# Weighing substitutions in a minibinder for TATA-box-binding protein

The target is an archaeal TATA-box-binding protein.

Target sequence: MAKSQSHDSALGKHIVLHPTYRVVNMVASADLSLELDLYGLARLSYDVDYEPEQFPGAILKIHEPKSALLLFKNGKIICTGARTEADVKRSIDQAIDLIKKYKKQQGKAK

Starting minibinder sequence: SYEERAARSLERWGRRQLKAEFPDVNFEVGVRADPGGMILIRVEARPDSAMSGADQRRLMALIDAVLEEILARFERALQ

The predicted pose of the binder on its target:
């Protein structure tokens, strides 16, 4: 008997009740109203990927909640992959925290 | 208001795009901006019956494309 991974993947538990399936996906756009140093953010965090020759924004991976943020030099951000407004806000807060950390480092490096 | 009319128009457009490809799925599309100016776009899909994995992936890809297009159009409408 193969034990499924921690999820009991369908073995012996394959009872289908009359489900109402819901698939939810969201996109959100916000403006931080400041210019962003995308190279600086990418150097600060391994979760930031920035290749401007391929895409003009940086991509910040958010692990919890799972989402992605597109960050643009003009301060625009786009949140994708979140399923609730609360998760969007939590994801944006993490981006703001990273930006604040970078700006503190810049002030000290002077 | 113009913003409200644009939002409702994009909701209808999004539902039409989704329904054209998945006629047996019920869709809700929400388009709004909150008081702080954040734009939120939400799609909820409720299939009538179970979907294959391939159909689920195709549905998710279409939802993503519709969300992106609505965002682009709504941002232009608000400028």
């Amino acid at each position: 008997m193969a034990k499924s991974q921690s999820h009991d993947s369908a073995l012996g538990k394959h009872i289908v009740l009359h489900p109402t399936y819901r698939v939810v996906n969201m996109v959100a756009s916000a403006d931080l109203s400041l210019e962003l140093d995308l190279y600086g953010l990418a150097r600060l965090s391994y979760d930031v990927d920035y290749e401007p020759e391929q895409f003009p924004g940086a991509i910040l991976k958010i692990h919890e909640p799972k989402s992605a943020l597109l960050l643009f030099k003009n301060g625009k951000i786009i949140c994708t992959g979140a399923r609730t407004e609360a998760d969007v806000k939590r994801s944006i807060d993490q981006a703001i925290d990273l930006i604040k950390k970078y700006k503190k480092q810049q002030g000290k490096a002077k | 208001s113009y913003e409200e009319r644009a939002a409702r128009s994009l909701e209808r457009w999004g539902r039409r795009q989704l329904k054209a490809e998945f006629p047996d799925v019920n869709f809700e599309v929400g388009v709004r901006a909150d008081p702080g100016g954040m734009i939120l776009i939400r799609v909820e899909a409720r299939p009538d019956s179970a979907m294959s994995g391939a159909d689920q992936r195709r549905l998710m890809a279409l939802i993503d494309a519709v969300l992106e297009e609505i965002l682009a159009r709504f941002e232009r409408a608000l400028q």

Every structure and binding effect described here is predicted by computation, not measured.

## 1. M38I

Problem: Is the binder's M38I variant worth pursuing for binding?

Solution: No, it is predicted to bind worse. M38, on the binder's second strand, rests against target K89. The shorter, branched isoleucine only grazes target A28, S29, A30 and I92. Gains elsewhere, including a salt bridge from binder D34 to target K89, do not compensate, which suggests that methionine's reach matters. The starting design remains the running best.

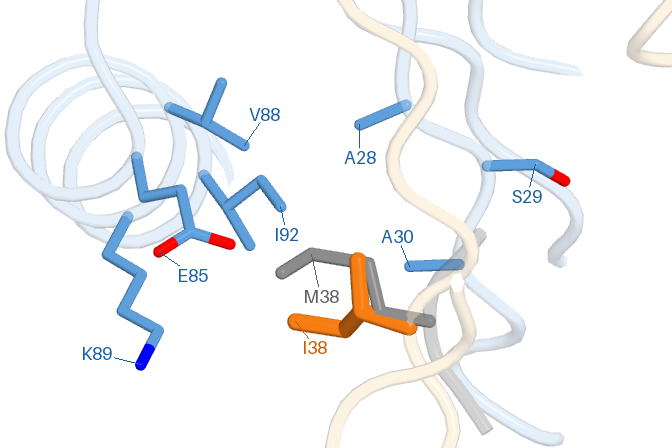
M38I with target A28, S29, A30, K89 and I92, showing the old side chain in gray, the new one in orange and target residues in blue. Only one of the repeated predictions is pictured each time, with dashes for its possible hydrogen bonds; only those that persist from model to model count as bonds in the text.

## 2. L40M and R42A

Problem: Do L40M and R42A confer improved recognition of the target?

Solution: No, predicted recognition worsens. On the binder's second strand, L40 lies against target M26 and E85, and R42 against target V24 and M26. Methionine keeps only the E85 contact, and alanine only the M26 contact. Thinner coverage of this nonpolar patch is a plausible cause, though neither substitution is tested alone. Both are dropped.

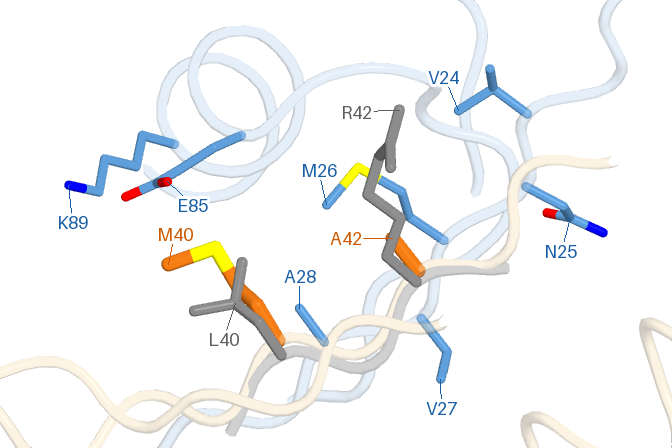
L40M and R42A with target V24, M26 and E85.

## 3. L67K and E75W

Problem: Is the variant with L67K and E75W going to bind the target worse?

Solution: Yes, far worse in the prediction. L67, on the binder's second helix, covers target N25, M26 and V27. Lysine adds a hydrogen bond to N25 but leaves M26. Farther along, binder E75 hydrogen-bonds to target S29 and forms a salt bridge with target K76, whereas tryptophan merely leans on them. Either a partly buried lysine charge or the lost glutamate interactions could be responsible. Neither substitution is kept.

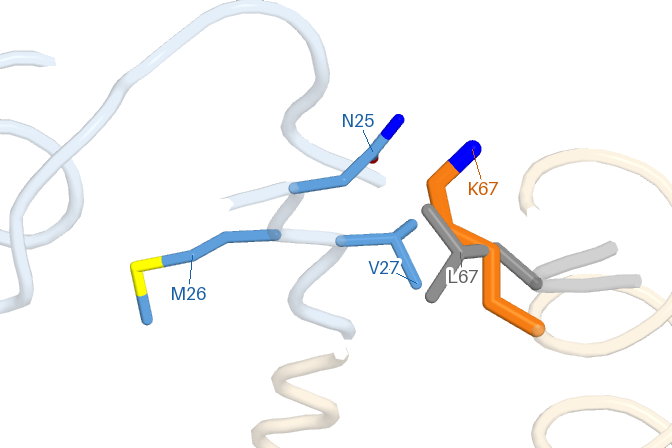
L67K with target N25, M26 and V27.

## 4. I41F and V43L

Problem: Is the variant with I41F and V43L worth synthesizing if the goal is tighter binding?

Solution: No, it is expected to bind far worse. Binder I41 and V43 form backbone hydrogen bonds with target V27 and N25, respectively, pairing the second strand with a target strand. The variant cannot be placed reliably on the target, so its contacts offer no explanation. Larger side chains may crowd the pairing. The running best is unchanged.

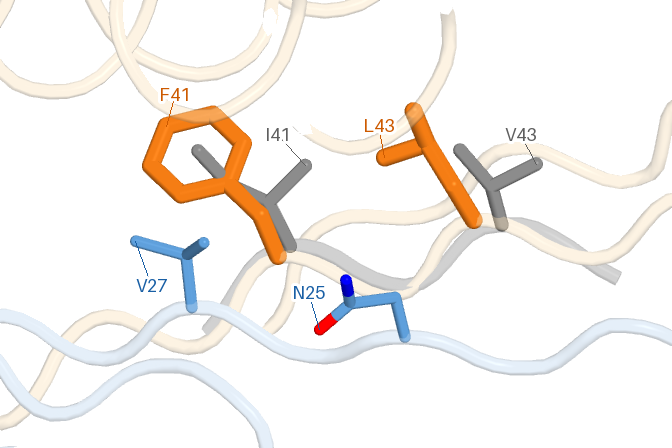
I41F and V43L with target N25 and V27.

## 5. I41W and E75L

Problem: Is the variant with I41W and E75L worth pursuing for binding?

Solution: No, its computed binding is far worse. Binder W41 keeps the backbone bond to target V27 and also presses against that residue. Binder L75 touches target F72 but cannot reproduce glutamate's bonds to target S29 and K76, and binder L71 loses contact with S29 too. As in trial 3, removing E75 is a possible cause, but the accompanying substitution may share the blame. Both are set aside.

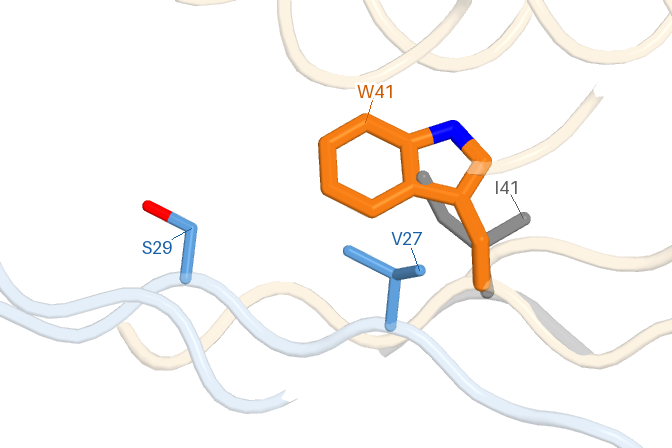
I41W with target V27 and S29.

## 6. D64L and L67F

Problem: Do D64L and L67F confer improved recognition of the target?

Solution: No, predicted recognition worsens greatly. On the binder's second helix, D64 hydrogen-bonds to target N25, and L67 lies over target N25 through V27. No dependable bound arrangement emerges for the variant. One guess is that the bulky, nonpolar replacements crowd this stretch while leaving the asparagine's amide without a partner. The starting design stays the running best.

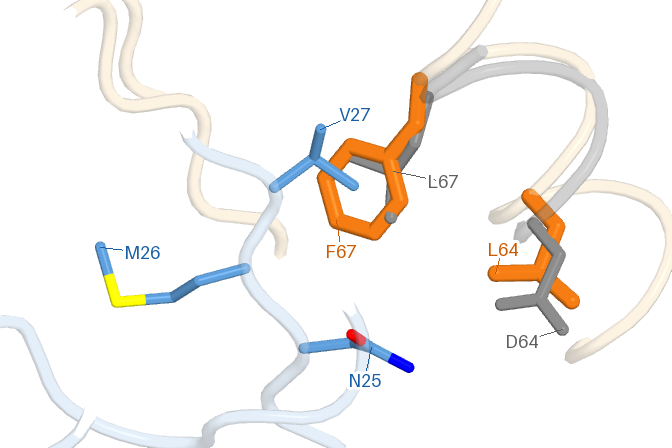
D64L and L67F with target N25, M26 and V27.

## 7. A45Y

Problem: Is the A45Y variant going to bind the target worse?

Solution: No, it is predicted to bind about equally. Tyrosine preserves this strand position's backbone bond to target V23 and adds packing there, as does binder P47. However, binder R46 loses contact with target R22, and binder D64 loses its hydrogen bond to target N25. Gains and losses appear to cancel, and the substitution is not carried forward.

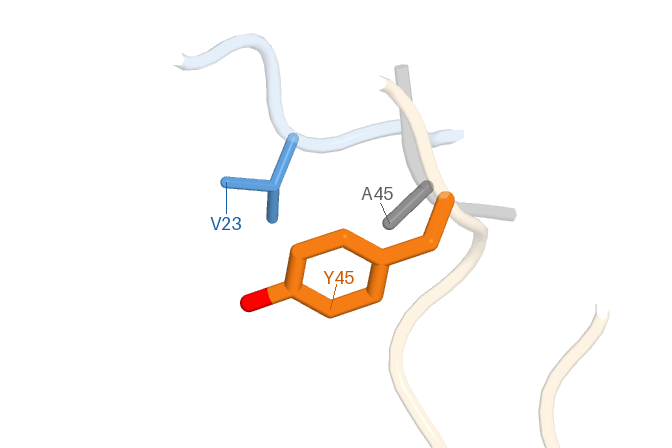
A45Y with target V23.

## 8. P47S

Problem: Is the P47S variant worth synthesizing if the goal is tighter binding?

Solution: Yes, it is likely worth it, since predicted binding improves. P47, at the end of the binder's second strand, rests on target Y21. Serine instead forms a backbone hydrogen bond with it. Proline lacks a backbone NH, so replacing it plausibly lets the strand pairing extend. Binder Q56 and L59, on the second helix, also settle against target Y21. The P47S variant becomes the running best and the basis for what follows.

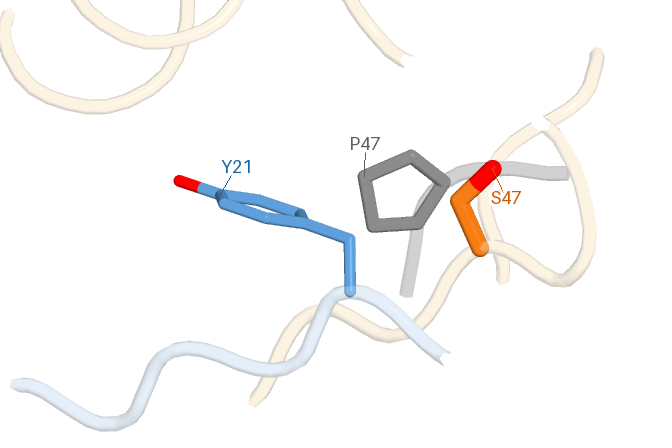
P47S with target Y21.

## 9. R32K

Problem: Is the R32K variant worth pursuing for binding?

Solution: Not for binding, which is essentially unchanged in the prediction. R32, on the binder's first strand, forms a salt bridge with target E85, and lysine does the same, so either positive side chain seems adequate. New backbone hydrogen bonds from binder S47 and D48 to target T20 bring no evident benefit. The running best keeps R32.

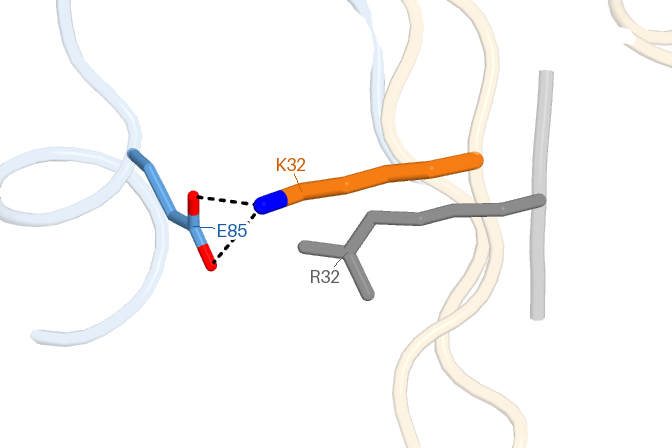
R32K with target E85.

## 10. L40F and S47F

Problem: Do L40F and S47F confer improved recognition of the target?

Solution: No, modelled recognition is about the same. Binder F40 keeps leucine's contacts with target M26 and E85 and also reaches target A28 and V88. Binder F47 retains the backbone bond to target Y21 and lies against both it and target V23. Meanwhile, binder M51, Q56 and L59 come away from that tyrosine, so new packing may simply replace old. Neither substitution is kept.

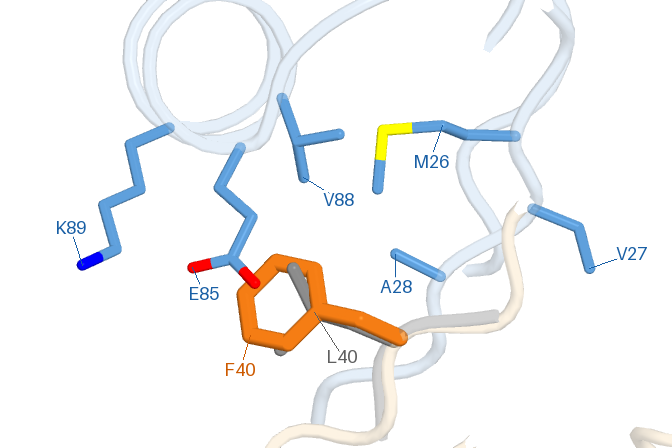
L40F with target M26, A28, E85 and V88.

## 11. L71H

Problem: Is the L71H variant going to bind the target worse?

Solution: Yes, it is predicted to bind worse. L71, on the binder's second helix, sits against target V27, S29 and I78. Histidine gives up I78 and hydrogen-bonds to S29, while binder E75 loses its own bond to that serine. Binder M60 also leaves target V23. A polar ring seems a poor exchange for leucine on this largely nonpolar surface, and L71 stays.

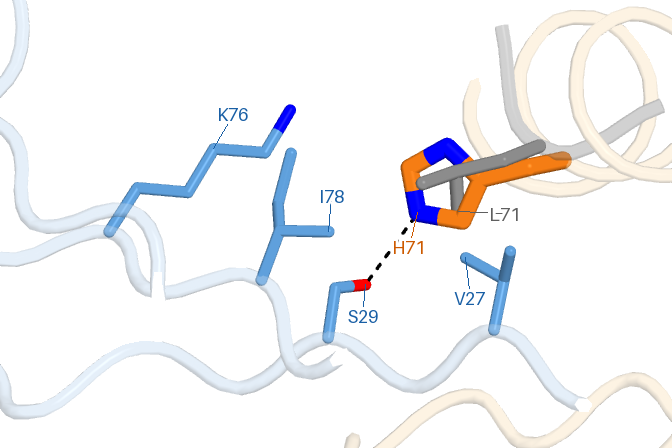
L71H with target V27, S29, K76 and I78.

## 12. Q56V

Problem: Is the Q56V variant worth synthesizing if the goal is tighter binding?

Solution: No, it is expected to bind worse. Q56 reaches from the binder's second helix to target Y21, whereas the shorter valine makes no lasting target contact. Binder M51 and L59 lose the tyrosine as well, and binder M60 loses target V23. Glutamine may help hold this cluster together, and valine is also less suited to a helix. Q56 is retained.

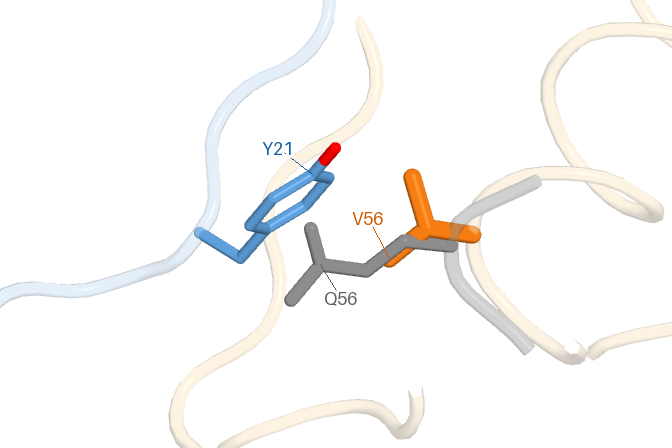
Q56V with target Y21.

## 13. E44L

Problem: Is the E44L variant worth pursuing for binding?

Solution: No, its predicted binding is far worse. E44, on the binder's second strand, forms a salt bridge with target R22 and touches target V24. Leucine contacts both but cannot complement the arginine's charge, and binder L67 slips off target M26. So large a loss from a lone substitution suggests that the charge pair is important. The running best keeps E44.

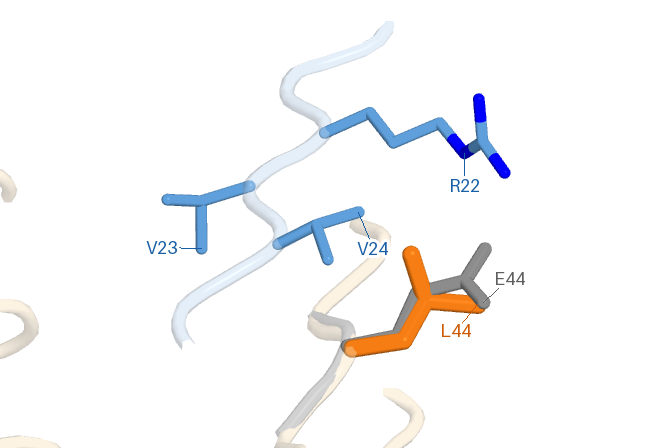
E44L with target R22, V23 and V24.

## 14. S47T and E75P

Problem: Do S47T and E75P confer improved recognition of the target?

Solution: No, computed recognition worsens sharply. Binder T47 keeps the backbone bond to target Y21 and adds packing against it. Binder P75 has no consistent target contact, so the bonds to target S29 and K76 vanish, although binder L78 now meets target I78. Proline can also distort a helix, making it the likelier cause, but the trial does not separate the substitutions. Both are dropped.

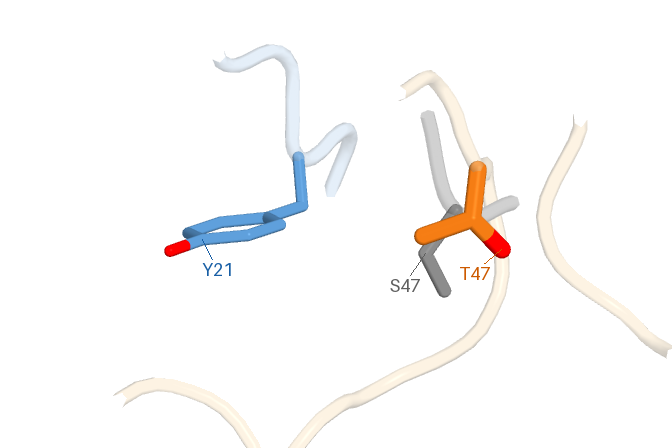
S47T with target Y21.

## 15. L71Y

Problem: Is the L71Y variant going to bind the target worse?

Solution: Yes, it is predicted to bind far worse. Tyrosine keeps leucine's contacts with target V27, S29 and I78 and adds a hydrogen bond to target K76. Yet, as with histidine, binder E75 loses its bond to target S29. A ring here may crowd the glutamate, though the contacts do not fully explain the size of the loss. L71 is retained.

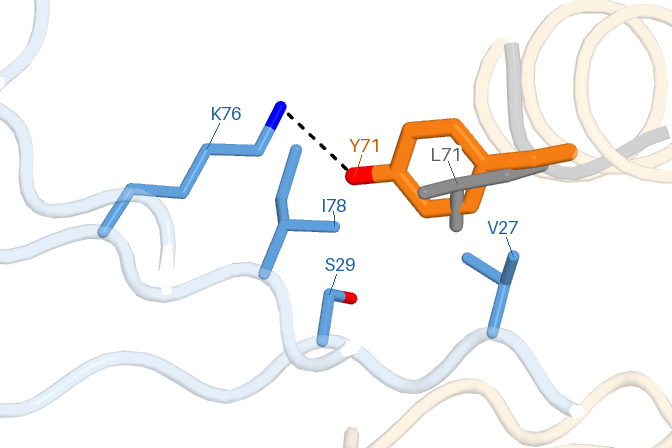
L71Y with target V27, S29, K76 and I78.

## 16. A45Y alongside S47

Problem: Now that the binder carries S47, is the A45Y variant worth synthesizing for tighter binding?

Solution: No, it is expected to bind worse. Tyrosine again keeps the backbone bond to target V23 and adds packing, but binder M51, Q56 and L59 all lose target Y21. The Q56 and L59 contacts arrive with P47S, which may explain why a substitution that is neutral in trial 7 now has a cost. The running best keeps A45.

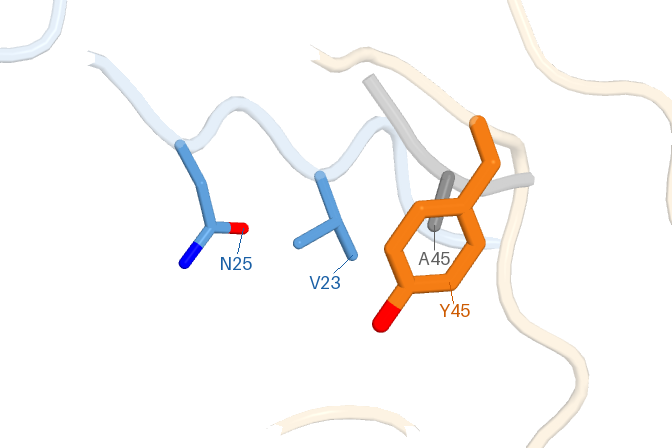
A45Y with target V23 and N25.

## 17. D64V and L67Q

Problem: Is the variant with D64V and L67Q worth pursuing for binding?

Solution: Yes, it is predicted to bind better. Binder V64 only brushes target N25, giving up aspartate's hydrogen bond. Binder Q67, unlike leucine, hydrogen-bonds to both the backbone and side chain of that asparagine while still resting on target V27. Binder M60 also gains contact with target N25. Glutamine's neutral amide can donate and accept hydrogen bonds, which may suit this site better than the lysine or phenylalanine tried earlier. Neither substitution can be credited alone, and both enter the running best.

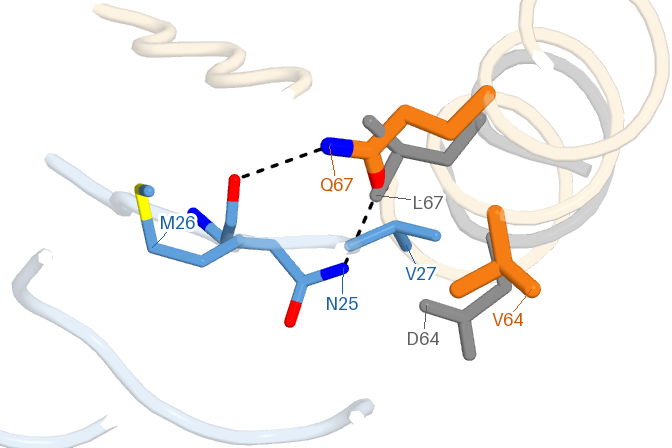
D64V and L67Q with target N25, M26 and V27.

## The resulting design

The best design overall carries P47S, D64V and L67Q. It is predicted to bind far better than the start, and its interface is modelled with confidence.

Final sequence: SYEERAARSLERWGRRQLKAEFPDVNFEVGVRADPGGMILIRVEARSDSAMSGADQRRLMALIVAVQEEILARFERALQ

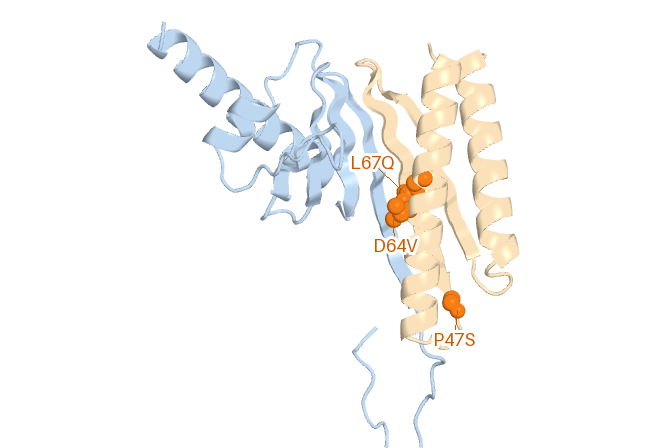
The whole final complex, with the target in pale blue, the binder in pale orange and the side chains that differ from the start as orange spheres.

## What this target wants from a binder

The predictions favor a binder strand that pairs with the target's backbone, with binder positions 39, 41, 43, 45 and 47 facing target S29, V27, N25, V23 and Y21. Serine does better than proline at 47. With a small alanine at 45, it appears to leave room for binder M51, Q56 and L59 to gather around target Y21.

Along that strand, the favored side chains are a flexible methionine at 38, leucine and arginine at 40 and 42 to cover target V24 and M26, and especially glutamate at 44 opposite target R22. At binder position 32, either arginine or lysine can pair with target E85.

On the binder's second helix, the predictions favor glutamine at 67 together with valine at 64 near target N25, leucine at 71 against target I78, and glutamate at 75 for target S29 and K76. Every variant lacking E75 has far worse predicted binding, although each also carries another substitution.

The predictions argue against rings at binder position 71, shorter branched residues at 38 or 56, and trading salt bridges for nonpolar contact. They also disfavor added nonpolar bulk at 41 and 43 together or at 64 and 67 together, and tyrosine at 45 once serine occupies 47.